# Substitutions in a minibinder against a DUF211 domain-containing protein

The target is a DUF211 domain-containing protein from Archaea.

Target sequence: MAKILKIVLDILKPSEKLSSSDLVSMLVDVKGTDIVDLKVDEVDKKVETVSVVIEGSDLDLQKIQDVIAKSGASLHSIDQIKAKGNQENV

Starting binder sequence: QLRLNAEDALVNPTERRAEDDGDKIIIIEDGVVKDKDGNEVEATLTYIYDKNTNESELMLTFKRPRNRGDPRPRFMVTAFQVGDDIPFVITEQ

The two are predicted to dock like this:
């Protein structure tokens, strides 16, 4: 059964209303998430573009998307997905 | 919904490498992924099969557009097997 191990996200967040550390804290608290690595790519007066790498043993992509939406940030794109599966009997 | 498997994940691969180092089989392809409307997004597929553990990894890296308005598919990975048909469902958003 396939498990998502890593995703790389491009996120637009409000500069003042949502700090990067708050977004990281909300994301790392999602069950199955081990590490959240956030990098600020661009800063504008009202918004920031951030690259977020999320790693875990069984990531919940739907819950991660829900957390981003609830935070007031906007998921612009998914840049990478890494999944793990097993070869089992045919 | 799009279907992908290890052999058909990319359309018209522009580069393909396959290696077998005795312990692992590694396949790397560059090409495109199509959505249901025929839009193409450049991607790199990396597939690794570990002969000792019988575990596999599939990684799709989508090229980041230089312009913010360029479309990208959003994905949900539901199942993955090595062998026959590999059900790999990508859900658009």
């Amino acid at each position: 059964m396939a498990k998502i191990l890593k995703i790389v996200l491009d996120i637009l967040k409000p500069s003042e209303k949502l700090s990067s550390s708050d977004l990281v804290s909300m994301l790392v608290d999602v069950k199955g998430t081990d590490i959240v690595d956030l990098k600020v790519d661009e800063v504008d007066k009202k918004v920031e573009t951030v690259s977020v790498v999320i790693e875990g043993s069984d990531l919940d992509l739907q819950k991660i998307q829900d957390v981003i939406a609830k935070s007031g940030a906007s998921l612009h794109s998914i840049d990478q997905i890494k999944a793990k599966g097993n070869q089992e009997n045919v | 919904q799009l279907r992908l498997n290890a052999e058909d994940a990319l359309v018209n691969p522009t580069e393909r490498r396959a290696e077998d180092d005795g312990d692992k089989i590694i396949i790397i392809e560059d090409g495109v992924v199509k959505d249901k409307d025929g839009n193409e997004v450049e991607a790199t597929l990396t597939y690794i099969y570990d002969k000792n553990t019988n575990e596999s990894e599939l990684m799709l890296t989508f090229k980041r557009p230089r312009n913010r308005g360029d479309p990208r598919p959003r994905f949900m990975v539901t199942a993955f097997q090595v062998g026959d048909d590999i059900p790999f469902v990508i859900t658009e958003q």

All structures and outcomes here are computed predictions, and none has been checked by experiment.

## Y49W and I86D

With Y49W and I86D, the binder is predicted to bind better, and both substitutions enter the parent sequence. On the binder's third strand, Trp49 lies against target Gln87 as tyrosine did, while loop position 86 makes no lasting contact before or after. The larger ring may cover the glutamine more fully, but the pose also shifts, so the cause is uncertain.

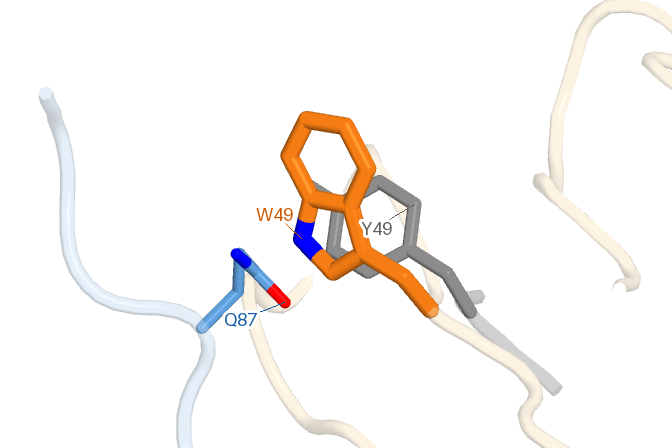
Y49W beside target Gln87, with the old side chain in gray, the new one in orange and target residues in blue. Throughout, dashed lines are the polar contacts of just the one model drawn; the description keeps to bonds found in a majority of the models.

## E57S, F80Y and D84Y

The variant carrying E57S, F80Y and D84Y is predicted to bind far worse. In the parent sequence, Glu57 on the fourth strand forms a salt bridge with target Lys82, loop residue Phe80 rests against target Ile81, and loop residue Asp84 sits near the like-charged target Glu88. Serine cannot keep that bridge, and tyrosine brings a hydroxyl to a hydrophobic contact. Either could matter, but the variant cannot be placed reliably on the target.

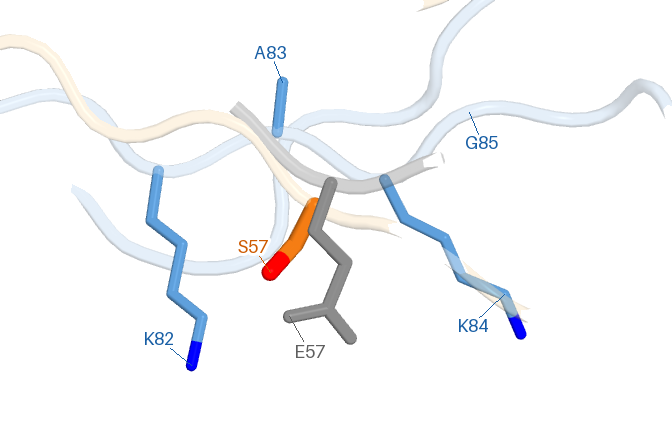
E57S with target Lys82, Ala83, Lys84 and Gly85.

## T61V and F75Y

Predicted binding is worse with T61V and F75Y. Thr61, on the fourth strand, hydrogen-bonds to target Gln80, and loop residue Phe75 grazes target Ser77. Valine has threonine's shape without its hydroxyl, so it cannot make that bond. With no dependable model of the complex, this remains a tentative explanation.

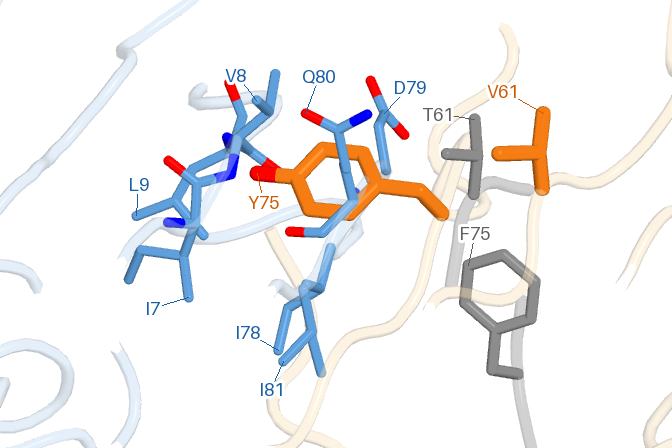
F75Y and T61V laid onto the parent's pose, with target residues including Ile78, Asp79 and Gln80.

## S56A and V77L

S56A and V77L give a variant that is predicted to bind far better, and it becomes the parent sequence. On the fourth strand, Ala56 keeps the backbone pairing with target Gly85 but gives up serine's additional hydrogen bond there. Loop residue Leu77 just reaches target Ile81, which valine did not steadily do. Elsewhere, binder Arg72 gains a backbone hydrogen bond to target His76, while binder Tyr47 and Asn54 lose bonds to target Gln87. These modest changes do not readily explain so large a gain.

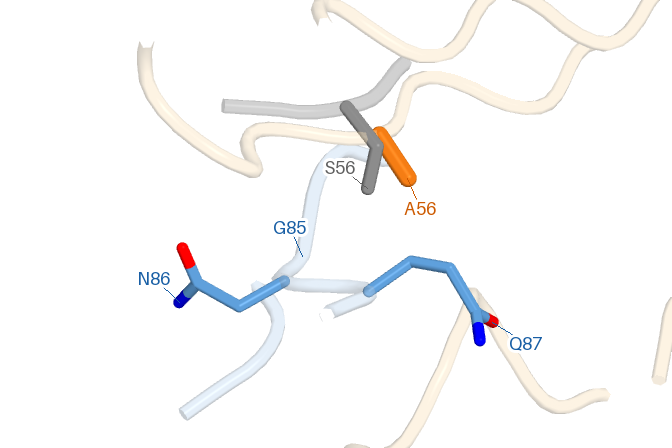
S56A with target Gly85, Asn86 and Gln87.

## P87D and I90L

The loop substitutions P87D and I90L are predicted to make binding worse. Ile90 lies against target Ile78, whereas leucine finds no steady partner in this pose, and binder Arg72 and Thr91 lose backbone hydrogen bonds to the target. Position 87 has no lasting contact either way, but removing proline may loosen the loop that positions residue 90.

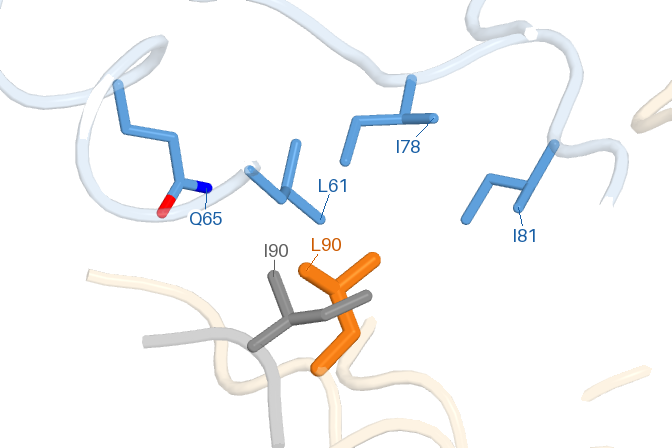
I90L with target Leu61, Gln65, Ile78 and Ile81.

## W49Y and G69D

Combining W49Y with G69D yields a binder predicted to bind worse. In this parent sequence, Trp49 both lies against target Gln87 and hydrogen-bonds to its backbone; tyrosine keeps only the packing. Loop position 69 stays clear of the target. Together with the first variant, this suggests that tryptophan suits the site better, although neither comparison isolates it.

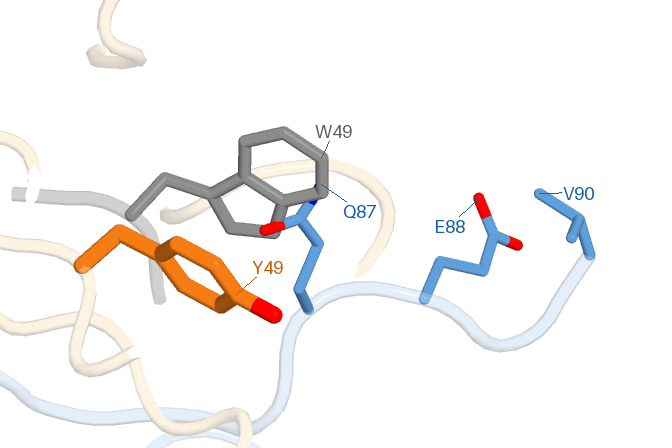
W49Y with target Gln87, Glu88 and Val90.

## A56T and D85I

With A56T and D85I, the binder is expected to bind worse. Thr56 keeps the pairing with target Gly85 and adds hydrogen bonds and packing across target residues 85 to 87. In the binder's loop, however, Asp85 touches target Met1 and Ala2 and hydrogen-bonds to the backbones of Ala2 and Asn86, all of which isoleucine loses. Binder contacts with target His76 and Ile81 also disappear. New contacts at one site need not make up for losses at others.

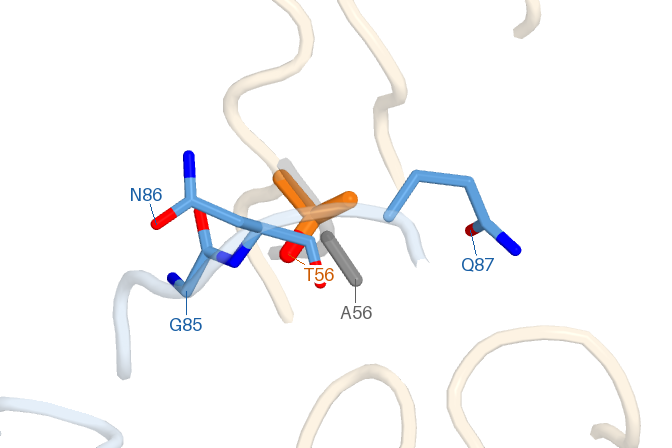
A56T with target Gly85, Asn86 and Gln87.

## E57Q and V82H

E57Q with V82H is predicted to bind far worse. Gln57 reduces the salt bridge with target Lys82 to a hydrogen bond, and also touches Lys84. Binder loop residue Val82 lies along target Ala83, Lys84 and Gly85, whereas the larger, more polar histidine only brushes Asn86. The pose moves, and contacts with target His76 and Ile81 are lost. As with E57S, losing the negative charge is a plausible cause, but so is the accompanying loop change.

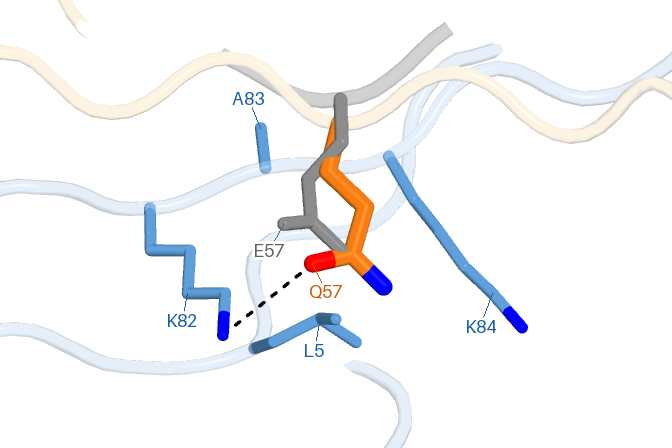
E57Q with target Leu5, Lys82, Ala83 and Lys84.

## L60M and R74Q

The prediction for L60M and R74Q is worse binding. Met60 preserves the fourth strand's backbone pairing with target Ile81. In the loop, Arg74 lies against target His76, while the shorter glutamine instead hydrogen-bonds to the backbone of target Leu75. Binder Arg72 also loses its bond to His76, so a looser hold on that residue may account for the decline.

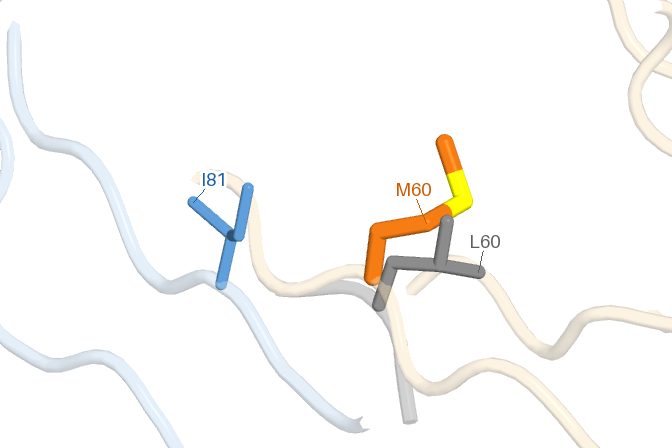
L60M beside target Ile81.

## D70E, R72Y and P87D

Together, the loop substitutions D70E, R72Y and P87D are predicted to bind worse. Arg72 forms salt bridges with target Asp10 and Asp41, rests on Thr49 and makes a backbone hydrogen bond to His76. In a shifted pose, Tyr72 instead lies against target Ser77 and Ile78 and bonds to the Ile78 backbone. Positions 70 and 87 make no steady contact. The loss probably reflects a neutral ring's inability to complement the acidic patch.

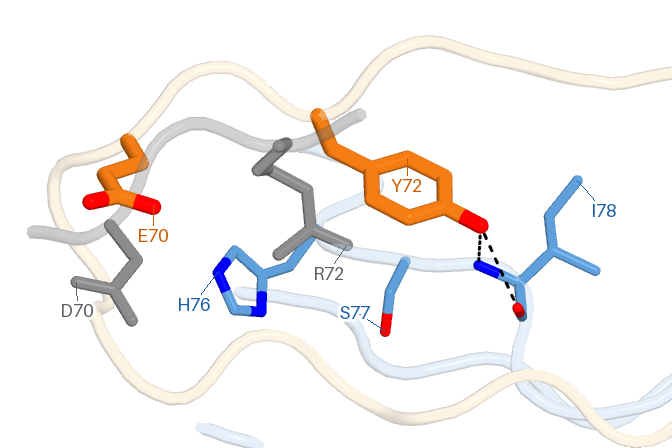
R72Y and D70E, with the old binder laid onto the new pose, near target His76, Ser77 and Ile78.

## L58I, R72V and F80I

A binder with L58I, R72V and F80I is also modelled to bind worse. Ile58 keeps the fourth strand's pairing with target Ala83. Val72 exchanges arginine's salt bridges for contact with target Leu75, and Ile80 loses the phenyl ring's packing against target Ile4, Ile81 and Ala83. The pose shifts with both a charged and a hydrophobic anchor gone, so their contributions cannot be separated.

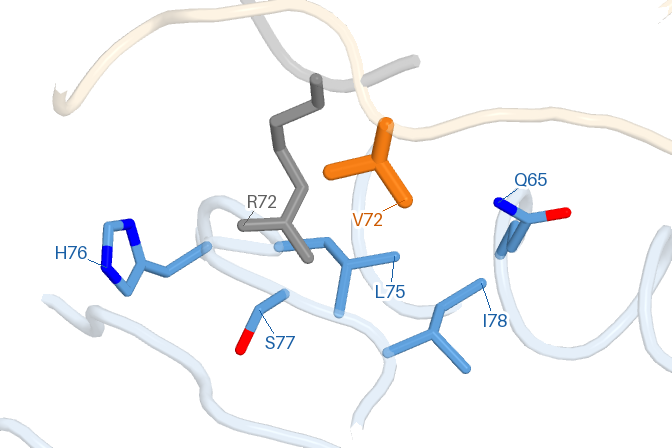
R72V, with the old binder laid onto the new pose, near target Gln65 and Leu75 to Ile78.

## W49A and L60E

For W49A and L60E, the binder is predicted to bind far worse. Alanine removes the ring that meets target Gln87, and glutamate puts a charge on the strand position paired with hydrophobic target Ile81. Either could disturb the interface or the binder's own fold, but no trustworthy pose emerges to show which.

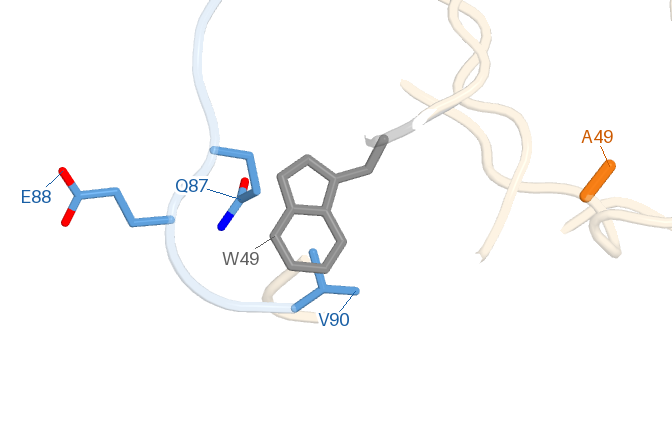
W49A laid onto the parent's pose, with target Gln87, Glu88 and Val90.

## R72V and G83Y

R72V paired with G83Y is predicted to bind worse. Val72 touches target Leu75, His76 and Ser77 but cannot form salt bridges. Binder loop residue Gly83 skims target Asn86 and Gln87, whereas tyrosine makes no lasting contact. The pose shifts, and binder Asp85 leaves the target's N-terminus. Another decline with a different partner substitution strengthens the inference that position 72 needs its positive charge.

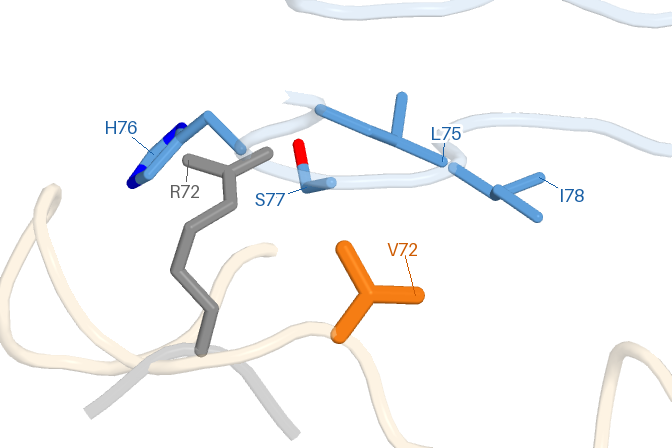
R72V, with the old binder laid onto the new pose, near target Leu75 to Ile78.

## N54L and R74E

N54L and R74E lead to far worse predicted binding. Asn54, on the fourth strand, pairs through its backbone with target Gln87, which Leu54 hardly reaches. Glu74 loses arginine's contact with target His76, and its negative charge may be unwelcome near the target's acidic patch. The pose changes, costing binder Arg64 its salt bridge with target Asp10 and binder Thr61 its bond to target Gln80.

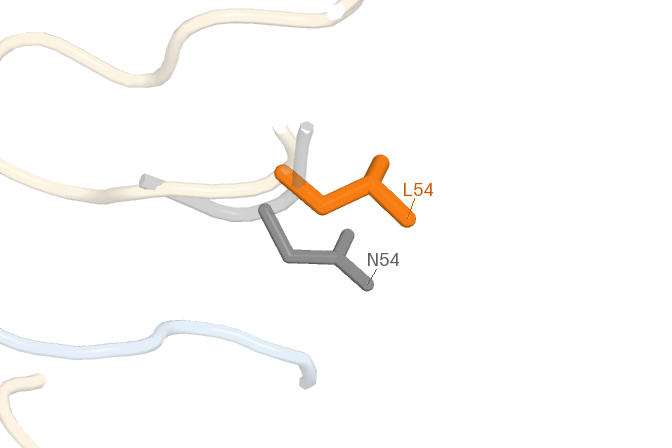
N54L, with the old binder laid onto the new pose and no target residue close enough to draw.

## A56E and G83L

The variant with A56E and G83L is expected to bind far worse. Both substitutions enlarge small residues near the target's C-terminal loop: Ala56 pairs with target Gly85, and binder Gly83 lies by target Asn86 and Gln87. Crowding would fit the earlier results at both positions, though the variant's placement is too uncertain to confirm it.

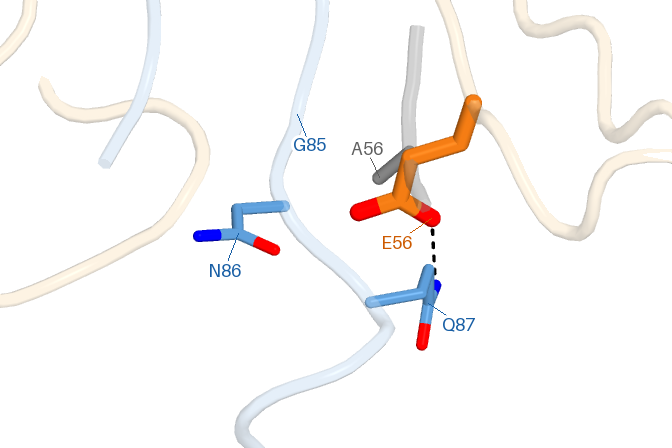
A56E with target Gly85, Asn86 and Gln87.

## V41R, T53V and I90L

With V41R, T53V and I90L, the binder is predicted to bind better, and all three join the parent sequence. Position 41, on the third strand, makes no steady contact before or after. Loop residue Val53 gains backbone hydrogen bonds to target Lys84 and Gln87, where threonine had none. Leu90 moves from isoleucine's partner, target Ile78, to target Leu61 and Ile81.

The strand pairing also slides by two residues: binder Asn54 replaces Ala56 opposite target Gly85, and binder Trp49 no longer lies against target Gln87. Since I90L accompanied a decline when paired with P87D, its value may depend on the pose and its neighbours.

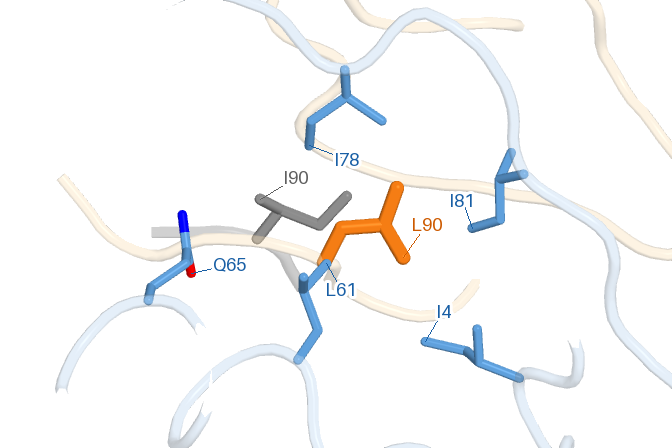
I90L with target Ile4, Leu61, Gln65, Ile78 and Ile81.

## R72Y and P87D

On this parent sequence, R72Y and P87D are predicted to bind far worse. Arg72 forms a salt bridge with target Asp10 and hydrogen-bonds to Thr49 and His76, while binder Pro87 has no steady contact. The variant yields no reliable complex. Loss of the charge is again a likely cause, but P87D has accompanied a decline each time and may contribute.

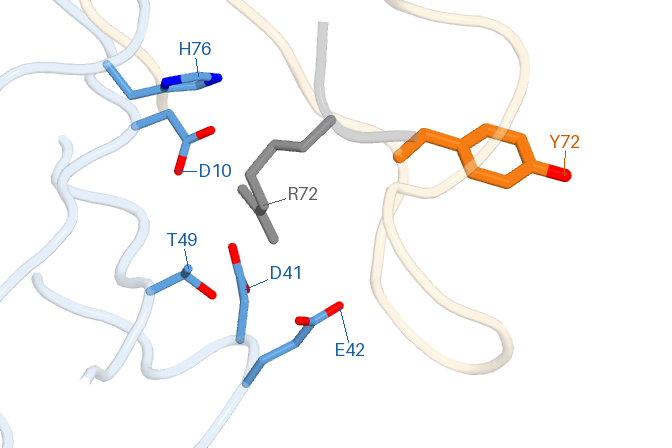
R72Y laid onto the parent's pose, with target Asp10, Asp41, Glu42, Thr49 and His76.

## The resulting design

The best design carries V41R, Y49W, T53V, S56A, V77L, I86D and I90L. It is predicted to bind far better than the starting binder, with a confidently modelled interface.

Final binder sequence: QLRLNAEDALVNPTERRAEDDGDKIIIIEDGVVKDKDGNEREATLTYIWDKNVNEAELMLTFKRPRNRGDPRPRFMLTAFQVGDDDPFVLTEQ

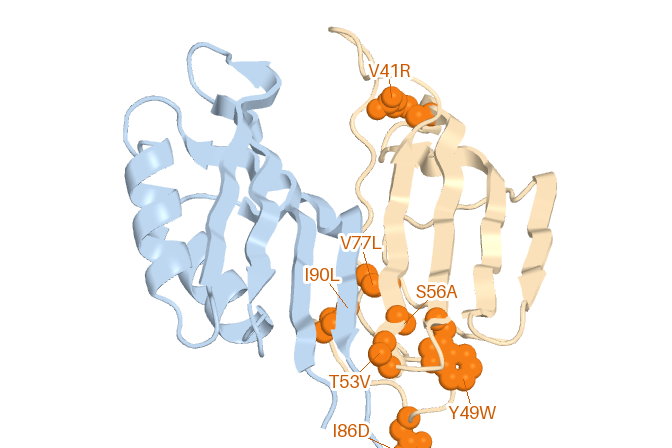
The final complex, with the target in pale blue, the binder in pale orange and side chains that differ from the start as orange spheres.

## What the target wants from a binder

The predictions favor a binder strand that pairs along the target's last strand. In the final pose, binder Asn54, Ala56, Leu58 and Leu60 make backbone hydrogen bonds with target Gly85, Ala83, Ile81 and Asp79, respectively. A small side chain appears to suit position 56. Acidic residues at 55 and 57 complement target Lys84 and Lys82, with Glu55 forming a salt bridge and Glu57 lying against Lys82 while bonding to Gln80.

Binder loops supply the rest. Arg72 and Arg66 meet target Asp10 and Glu42, Arg74 holds target His76, and Asp85 bonds to the backbone of target Asn86. Hydrophobic residues at binder positions 76, 80, 82, 88 and 90 cover a surface that includes target Ile4, Leu61, Leu75, Ile78, Ile81 and Ala83.

The predictions disfavor variants that remove the charge at binder positions 57, 72 or 74, enlarge 56 or 83, put a charge at 60, or replace Phe80, Val82 or Pro87. Because every variant changes several residues, each preference is an inference, with arginine at 72 the most repeatedly supported.